# Side-chain edits in an antibody Fv directed at a Xylella fastidiosa ATPase

The target is an ATPase from Xylella fastidiosa, possibly a single domain of it: MDELTGLKADLAQIVRLALAEQAEDVHLFAARLVRKYRGTEPELAEQVALLLRASPHRAGALLRR

The starting Fv, numbered sequentially along each of its heavy and light chains, is: VH: QVQLQQSGPELVKPGASVKMSCKASGYTFTSYAMGWVKQRTGQGLEWIGEIIPGIGKTYYNEKFKDKATLTADKSSNTAYMQLSSLTSEDSAVYFCARDPLFEIEALDYWGQGTTVTVSS VL: DIELTQSPASLSASVGETVTITCRASGNIKKWLAWYQQKQGKSPQLLVYKASNLLDGVPSRFSGSGSGTQYSLKINSLQPEDFGSYYCQHNYGNDLLTFGGGTKLEIK

The two are predicted to dock like this:
Amino acid sequence: MDELTGLKADLAQIVRLALAEQAEDVHLFAARLVRKYRGTEPELAEQVALLLRASPHRAGALLRR
Amino acid sequence: QVQLQQSGPELVKPGASVKMSCKASGYTFTSYAMGWVKQRTGQGLEWIGEIIPGIGKTYYNEKFKDKATLTADKSSNTAYMQLSSLTSEDSAVYFCARDPLFEIEALDYWGQGTTVTVSS
Amino acid sequence: DIELTQSPASLSASVGETVTITCRASGNIKKWLAWYQQKQGKSPQLLVYKASNLLDGVPSRFSGSGSGTQYSLKINSLQPEDFGSYYCQHNYGNDLLTFGGGTKLEIK
Repeated sequence: MDELTGLKADLAQIVRLALAEQAEDVHLFAARLVRKYRGTEPELAEQVALLLRASPHRAGALLRR
Repeated sequence: QVQLQQSGPELVKPGASVKMSCKASGYTFTSYAMGWVKQRTGQGLEWIGEIIPGIGKTYYNEKFKDKATLTADKSSNTAYMQLSSLTSEDSAVYFCARDPLFEIEALDYWGQGTTVTVSS
Repeated sequence: DIELTQSPASLSASVGETVTITCRASGNIKKWLAWYQQKQGKSPQLLVYKASNLLDGVPSRFSGSGSGTQYSLKINSLQPEDFGSYYCQHNYGNDLLTFGGGTKLEIK
């Protein structure tokens, strides 16, 4: 697996974070993936964006403008 | 309140390396990306890259892949940038800036800048 | 890679005038565009994100608009504190944040 890249690598990373029960990190990485894929995988990026809007980041003192 | 405090100015010789810091306060350090931006005197802004301390991921502008190394220390809420093999082209002000990612997709808070002067 | 071209490169105006600064993208960036203000000797400050969303605390005399490849920042009734440089920035199409070349707004 030394050449895992793109979507395959990102899927593996999401699974890794989820199995480690790092829910805030999953949210954070998914937010970064929206930027990564909005041009080349617009349907994927939109579905992830919809999920993020429906489950906003819940870190305690996190401030949103 | 959100603050990004950068390390002081650096005067360095060609061929050397420099490591600067950006200490964050007033927000959860691991919940945001930290970007780095270069500005040469009287010139525009260039994005160098960013680090997401919470997940340890780094992203680089191709132009800076062999110049800059981004790291972070979660225990001290501090991001670092190291510049290697310095030349006069590296003389600039370097800003750290917070990147909230989705949904804002812009750099919302900026440090005061670290001036690097490369002189022989 | 999608480049940003700002115009004009510099602009002189008087307090009380209305000005418009433009940012043209070499490809469609679908409103993923931000505007920053940088006063002389200071750090940039975010004004607008996603083409038209004004950041809380930014005066309402600032407004952003545009779509596709054409974007604008409008400043109504210029105040003394509005003079400085303005930069547009996008992050559409790849993993890069790309800045425009800047527009210097000077007092006439």

All structures and binding outcomes described here are computational predictions, not measurements.

## 1. Heavy p.Ile55Val

The first edit shortens heavy Ile55 in CDR-H2, which rests against target Asp25 and Phe29. Predicted binding after p.Ile55Val is about the same, and the starting design remains the parent. Valine keeps these partners, suggesting that the extra carbon of isoleucine matters little here.

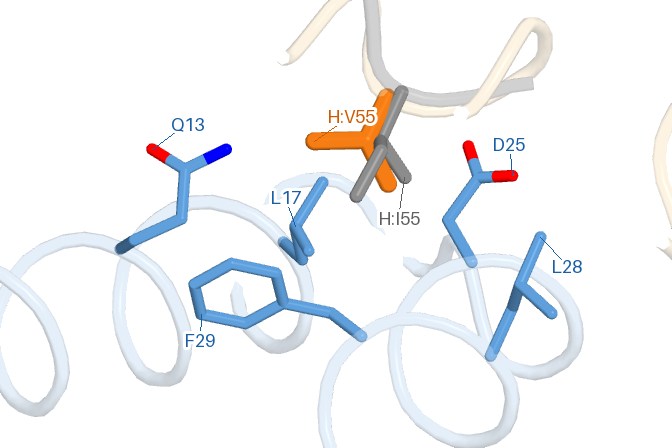
Heavy p.Ile55Val near target Asp25 and Phe29, with the old side chain in gray, the new one in orange and target residues in blue. Throughout, dashed lines are the polar contacts of just the one model drawn; a bond that most other predictions lack is treated as absent in the text.

## 2. Heavy p.Ile55Tyr

The same isoleucine, lying against target Asp25 and Phe29, now becomes aromatic. The p.Ile55Tyr variant shows essentially unchanged predicted binding and is not kept. Tyrosine extends to target Leu17, and heavy Thr30 and Ser31 gain hydrogen bonds to target Glu24, without net benefit. The site appears to tolerate hydrophobic side chains of quite different sizes.

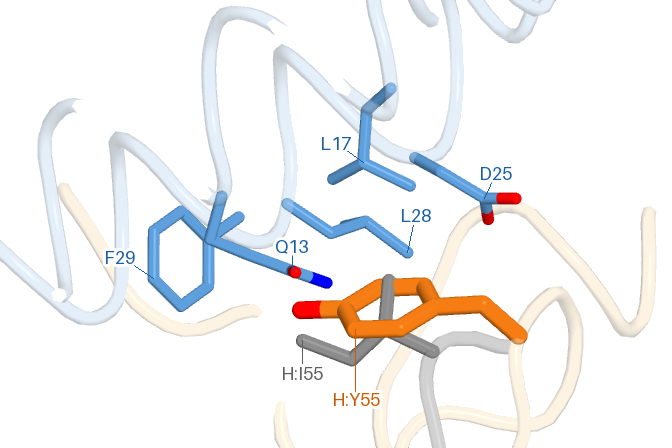
Heavy p.Ile55Tyr with target Leu17, Asp25 and Phe29.

## 3. Heavy p.Phe102Leu

Leucine replaces heavy Phe102 of CDR-H3, which occupies a largely hydrophobic patch formed by target Ala31, Val34, Ala49, Leu52 and Arg53. For the p.Phe102Leu variant, predicted binding probably persists unchanged, so the parent stands. Leucine loses Ala31 and Arg53 but holds the rest of the patch, which seems not to require an aromatic ring.

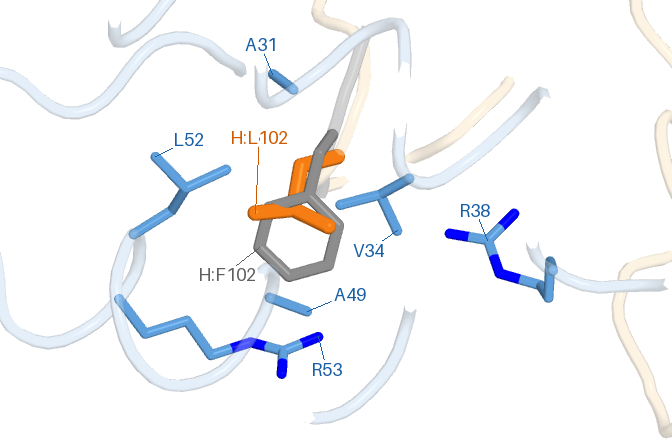
Heavy p.Phe102Leu among target Ala31, Val34, Ala49, Leu52 and Arg53.

## 4. Heavy p.Tyr59Arg + light p.Leu55Pro

Heavy Tyr59 in CDR-H2 lies against target Arg32, and light Leu55 in CDR-L2 against target Arg65. Relative to the parent, p.Tyr59Arg + p.Leu55Pro is predicted to bind far worse, and is discarded. The modelled pose is too uncertain to assign new contacts. An arginine beside Arg32 could be repelled, and proline could distort CDR-L2, but the effects cannot be separated.

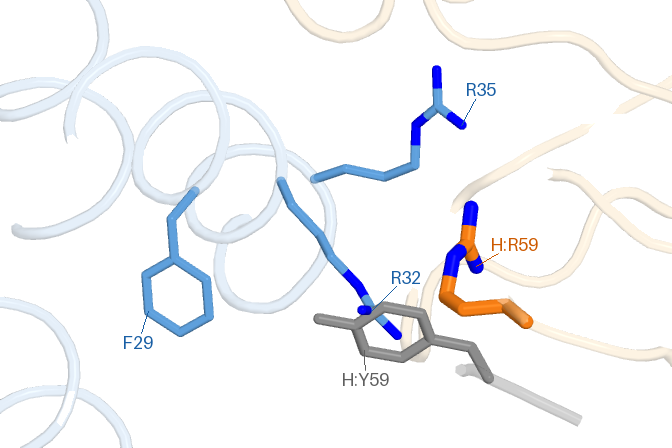
Heavy p.Tyr59Arg with target Phe29, Arg32 and Arg35.

## 5. Heavy p.Glu105Asp + light p.Leu96Met

Heavy Glu105 in CDR-H3 lies along target Arg35 and Arg38 and forms salt bridges with them; light Leu96 in CDR-L3 makes no consistent contact with the target. Predicted binding after p.Glu105Asp + p.Leu96Met is stronger, and this variant becomes the parent. Aspartate retains the salt bridges with less side-chain packing, while methionine stays clear of the target. A shorter acid may lose less freedom on pairing, although an indirect effect of methionine is equally possible.

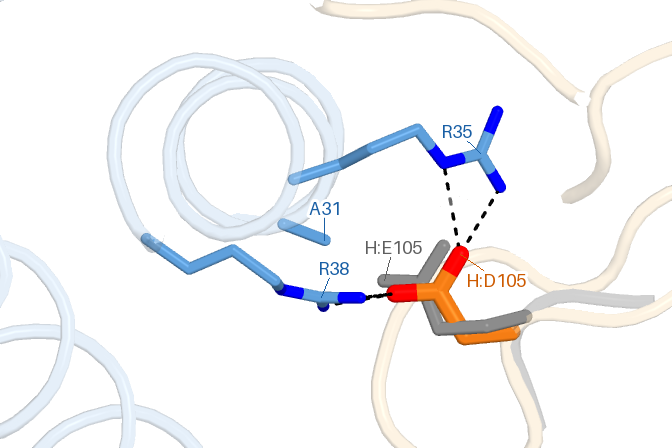
Heavy p.Glu105Asp with target Ala31, Arg35 and Arg38.

## 6. Heavy p.Tyr59Gln + light p.Leu97Tyr

This step changes heavy Tyr59, which contacts target Arg32, and light Leu97 of CDR-L3, which contacts target Arg35. The p.Tyr59Gln + p.Leu97Tyr variant shows reduced predicted binding and is dropped. Glutamine hydrogen-bonds to Arg32, and the new tyrosine both touches and hydrogen-bonds to Arg35, but heavy Leu101 loses Arg32. The added hydrogen bonds may not compensate for lost packing around that arginine.

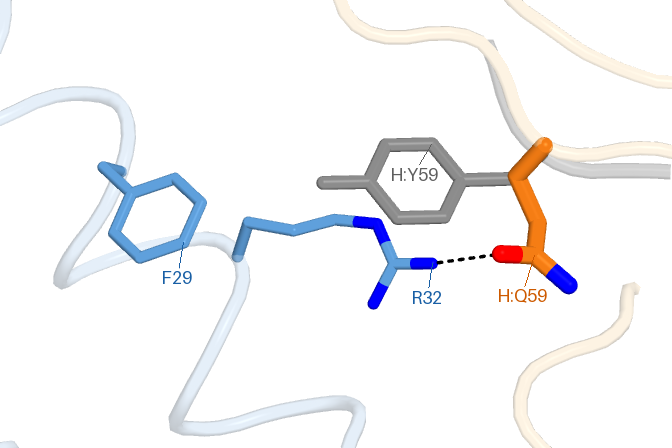
Heavy p.Tyr59Gln with target Phe29 and Arg32.

## 7. Heavy p.Asp105Leu

Leucine takes the place of heavy Asp105, the salt-bridge partner of target Arg35 and Arg38. For the p.Asp105Leu variant, predicted binding probably deteriorates, and aspartate stays. Leucine only grazes Arg38, and heavy Leu101 loses target Ala31. The likely cost is that a hydrocarbon side chain cannot offset the arginines' positive charge.

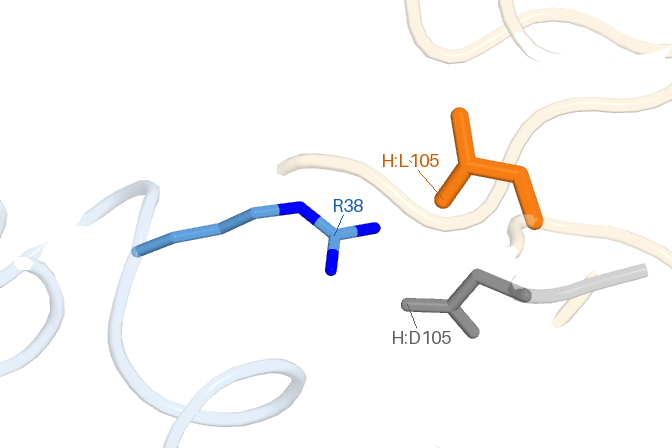
Heavy p.Asp105Leu beside target Arg38, with the old binder superimposed on the new pose.

## 8. Heavy p.Tyr32Phe + light p.Asp95Ser

In the parent, heavy Tyr32 of CDR-H1 rests against target Arg58, while light Asp95 of CDR-L3 forms a salt bridge with target Arg32 and touches Lys36. Relative to the parent, p.Tyr32Phe + p.Asp95Ser is expected to bind worse and is not adopted. Phenylalanine keeps Arg58, but serine makes only a backbone hydrogen bond with Arg32, and heavy Phe102 loses target Val34. The missing charge is a plausible cause, though this pairing cannot establish it.

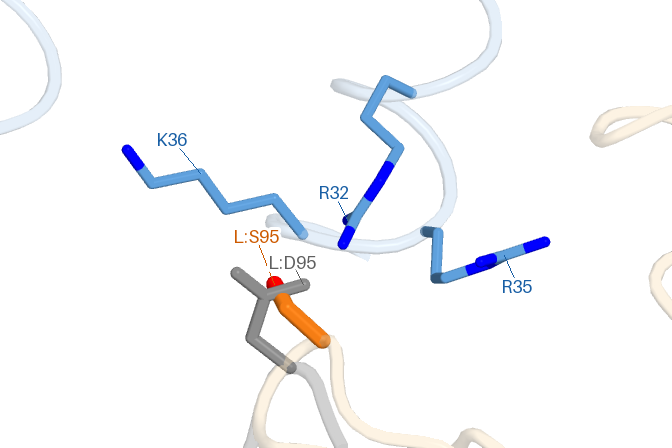
Light p.Asp95Ser with target Arg32, Arg35 and Lys36.

## 9. Heavy p.Ser31Asp + light p.Tyr92His

Heavy Ser31 in CDR-H1 makes a backbone hydrogen bond with target Arg58, and light Tyr92 in CDR-L3 covers target Arg38 and Gly39. Predicted binding after p.Ser31Asp + p.Tyr92His is weaker, leaving the parent in place. Aspartate touches target His57 and pairs with Arg65, but also approaches the negatively charged Glu24. Histidine holds no lasting contact, and the light Asn91 hydrogen bond to Arg38 shifts to the backbone. Either charge repulsion or lost aromatic packing could be responsible.

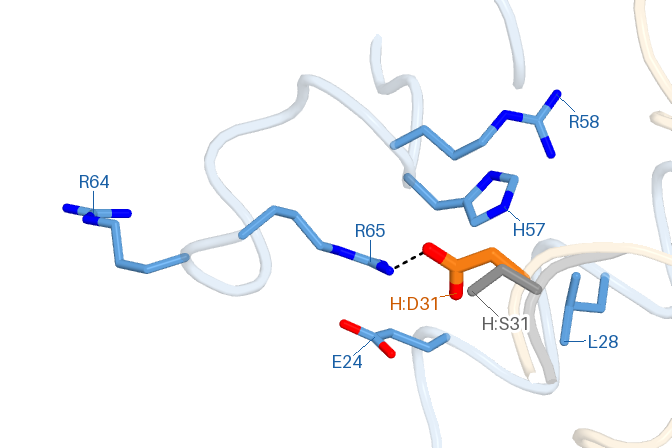
Heavy p.Ser31Asp with target Glu24, His57, Arg58 and Arg65.

## 10. Heavy p.Gly54Ser

This edit adds a small polar side chain at heavy Gly54 in CDR-H2, which only brushes target Asp25 and Leu28. The p.Gly54Ser variant shows improved predicted binding and becomes the parent. Serine hydrogen-bonds to Asp25, while heavy Ile55 gains target Leu17 and heavy Leu101 gains Leu28. The hydroxyl probably supplies a well-placed donor for the carboxylate and helps seat the neighbouring hydrophobic residues.

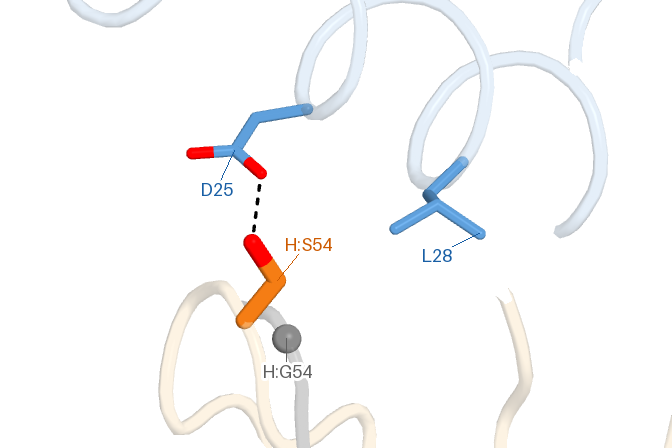
Heavy p.Gly54Ser with target Asp25 and Leu28.

## 11. Heavy p.Phe102Met + light p.Ile29Val

Heavy Phe102 fills the patch of target Ala31, Val34, Ala49, Leu52 and Arg53; light Ile29 in CDR-L1 has no regular partner on the target. For the p.Phe102Met + p.Ile29Val variant, predicted binding probably improves, and both edits are carried forward. Methionine reaches the whole patch, as leucine did not, and valine remains off the interface. Since the contacts match the parent's, they do not explain the gain. A flexible methionine may fit more comfortably, or valine may adjust its own loop.

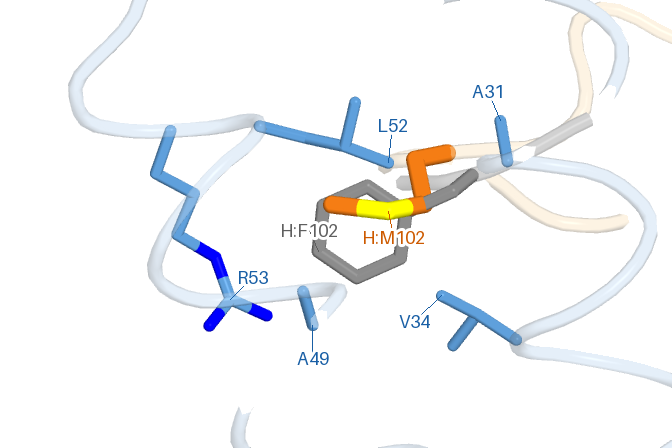
Heavy p.Phe102Met among target Ala31, Val34, Ala49, Leu52 and Arg53.

## 12. Heavy p.Asp105Gly

Glycine removes the side chain through which heavy Asp105 pairs with target Arg35 and Arg38. Relative to the parent, p.Asp105Gly is predicted to bind worse and is set aside. Glycine makes only marginal contact with Arg35, light Asn91 loses that arginine, and heavy Met102 loses target Val34. As with leucine, the absent carboxylate is the likely cause.

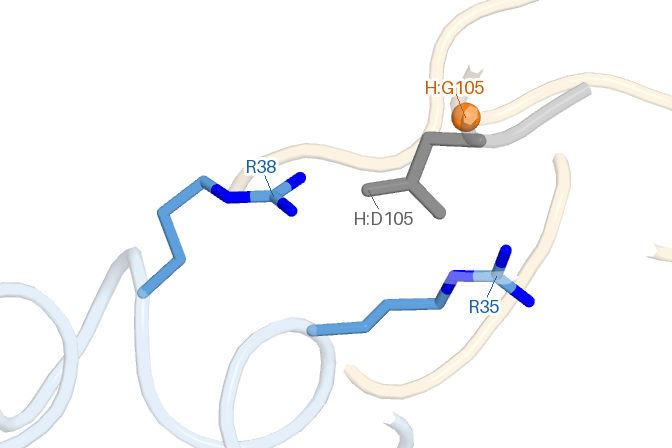
Heavy p.Asp105Gly with target Arg35 and Arg38.

## 13. Heavy p.Arg98Lys

Lysine replaces heavy Arg98 at the base of CDR-H3, where it sits near another positive charge, target Arg64. Predicted binding after p.Arg98Lys is about the same, and the parent is retained. Lysine does not persistently approach the target, and heavy Met102 loses target Ala31. The repulsion may be minor, or its relief may be offset by the lost packing.

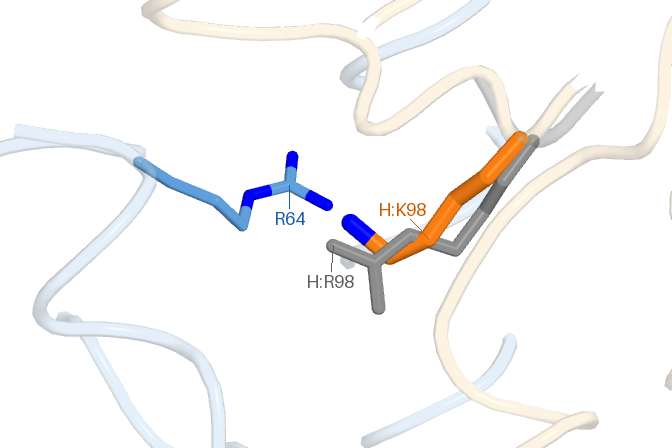
Heavy p.Arg98Lys with target Arg64.

## 14. Heavy p.Asp105Ala

Heavy Asp105, which bridges target Arg35 and Arg38, is trimmed to a methyl group. The p.Asp105Ala variant shows greatly reduced predicted binding and is discarded. Alanine scarcely reaches Arg35, light Asn91 loses that residue, and heavy Leu101 loses target Leu28. The failure of leucine, glycine and alanine alike points to charge rather than size, although the contacts do not explain why alanine costs most.

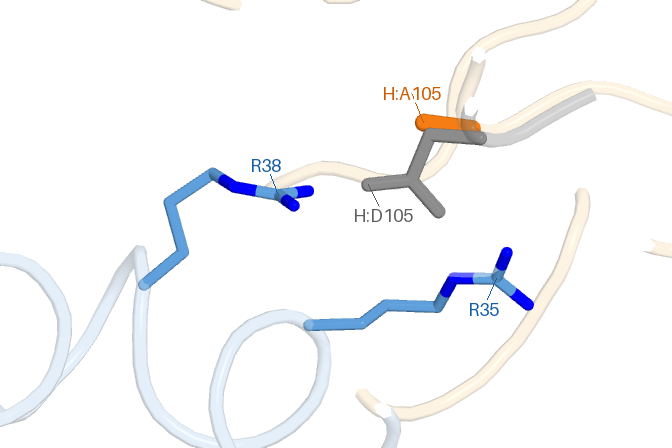
Heavy p.Asp105Ala with target Arg35 and Arg38.

## 15. Heavy p.Ser54Gly + heavy p.Asp105Glu

This step restores the starting residues at heavy Ser54, which hydrogen-bonds to target Asp25, and heavy Asp105, which pairs with target Arg35 and Arg38. For the p.Ser54Gly + p.Asp105Glu variant, predicted binding probably deteriorates, so the parent stands. Glutamate keeps the salt bridges, but the Asp25 hydrogen bond disappears and heavy Leu101 loses target Leu28. This reverses changes seen in step 10, so losing serine may account for the result; whether aspartate surpasses glutamate remains unresolved.

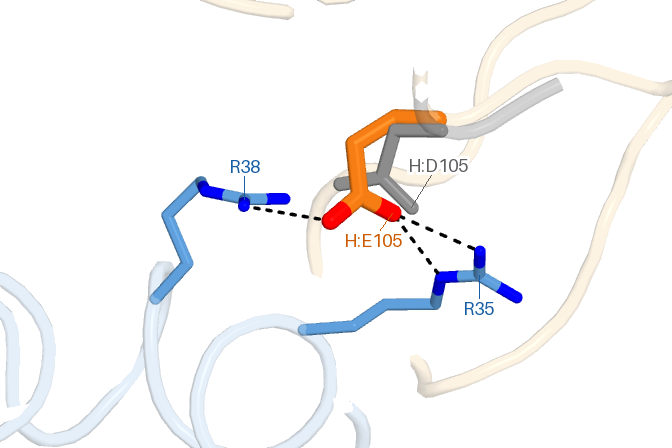
Heavy p.Asp105Glu with target Arg35 and Arg38.

## 16. Light p.Leu97Tyr

The tyrosine edit from step 6 is now made alone at light Leu97, which in this parent just skims target Arg35. Relative to the parent, p.Leu97Tyr is expected to bind about the same and is not kept. Tyrosine lies against Arg35 and hydrogen-bonds to it, perhaps adding little to an arginine already paired with acids. This implicates heavy p.Tyr59Gln in the earlier decline, although the parents differ.

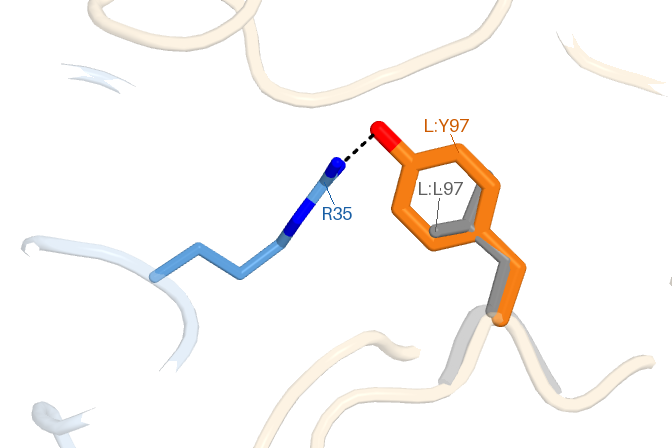
Light p.Leu97Tyr with target Arg35.

## 17. Light p.Asp95Ser

The serine edit from step 8 is made alone at light Asp95, which pairs with target Arg32 and touches Lys36. Predicted binding after p.Asp95Ser is weaker, and aspartate is retained. A backbone hydrogen bond again replaces the salt bridge, the Lys36 contact goes, and heavy Met102 loses target Ala31. This basic site appears to favor an acid, and the edit could by itself explain step 8.

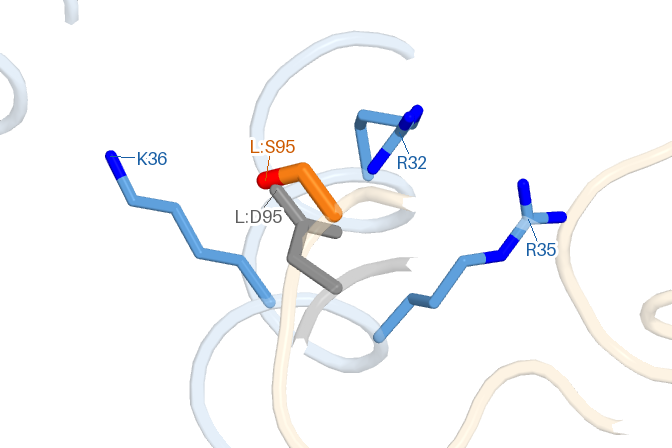
Light p.Asp95Ser with target Arg32, Arg35 and Lys36.

## 18. Heavy p.Ser54Lys + heavy p.Ile104Pro

Heavy Ser54 hydrogen-bonds to target Asp25, and heavy Ile104 in CDR-H3 leans on target Arg64. The p.Ser54Lys + p.Ile104Pro variant shows reduced predicted binding and is dropped. Lysine forms a salt bridge with Asp25 and touches target Leu28, but proline does not hold Arg64. Heavy Leu101 also loses target Leu28 and Arg32, and heavy Met102 loses Arg53. Proline may reshape CDR-H3, or lysine may crowd Leu101; neither edit is isolated.

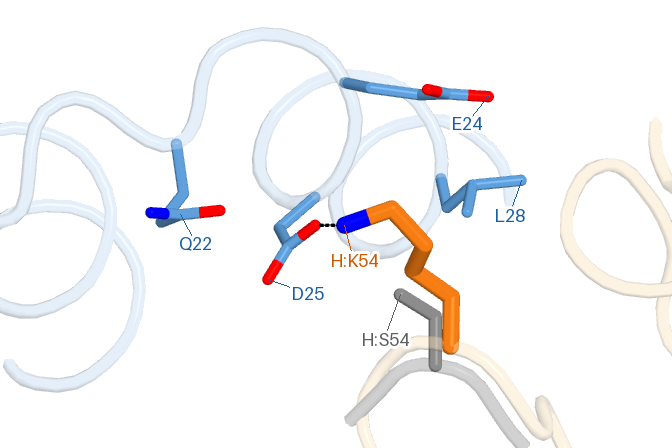
Heavy p.Ser54Lys with target Gln22, Glu24, Asp25 and Leu28.

## The final design and what the target favors

The best design is that of step 11, which has a confidently modelled interface and is predicted to bind far better than the start. It carries heavy p.Gly54Ser + p.Phe102Met + p.Glu105Asp and light p.Ile29Val + p.Leu96Met.

Its sequence is: VH: QVQLQQSGPELVKPGASVKMSCKASGYTFTSYAMGWVKQRTGQGLEWIGEIIPSIGKTYYNEKFKDKATLTADKSSNTAYMQLSSLTSEDSAVYFCARDPLMEIDALDYWGQGTTVTVSS VL: DIELTQSPASLSASVGETVTITCRASGNVKKWLAWYQQKQGKSPQLLVYKASNLLDGVPSRFSGSGSGTQYSLKINSLQPEDFGSYYCQHNYGNDMLTFGGGTKLEIK

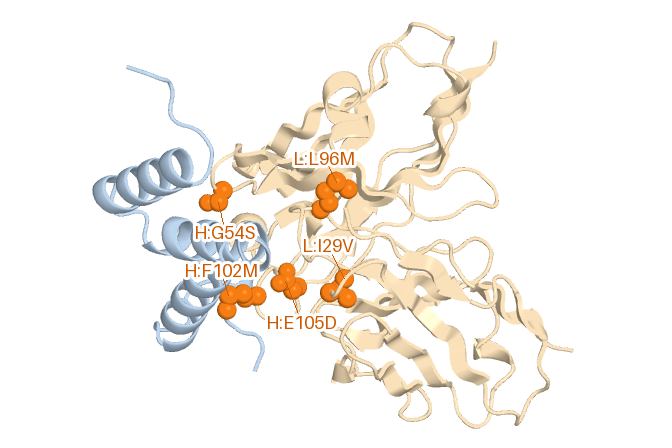
The final complex, with the target in pale blue, the binder in pale orange and side chains that differ from the start as orange spheres.

The predictions favor acids facing the helical stretch that bears target Arg32, Arg35 and Arg38. The best support is for heavy Asp105, which pairs with Arg35 and Arg38, and light Asp95, which pairs with Arg32. Heavy Glu50, Asp99 and Glu103 add salt bridges to target Arg32, Arg35 or Arg53, but are untested.

Beside these charges, the models favor a small hydrogen-bond donor, serine, at heavy position 54 facing target Asp25. Hydrophobic side chains suit heavy position 55, against target Phe29, and heavy position 102, in the patch around target Val34, Ala49 and Leu52. Both sites tolerate varied shapes. Heavy Leu101 adds packing against target Leu28, Ala31 and Arg32, which often loosens in variants predicted to bind worse.

Above all, the predictions argue against neutral replacements for heavy Asp105 or light Asp95. On the less certain evidence of paired edits, they also favor keeping tyrosine at heavy position 59 and light position 92, and avoiding proline at heavy position 104 and light position 55. Extra contacts alone, such as those from tyrosine at heavy position 55 or light position 97, bring no predicted gain.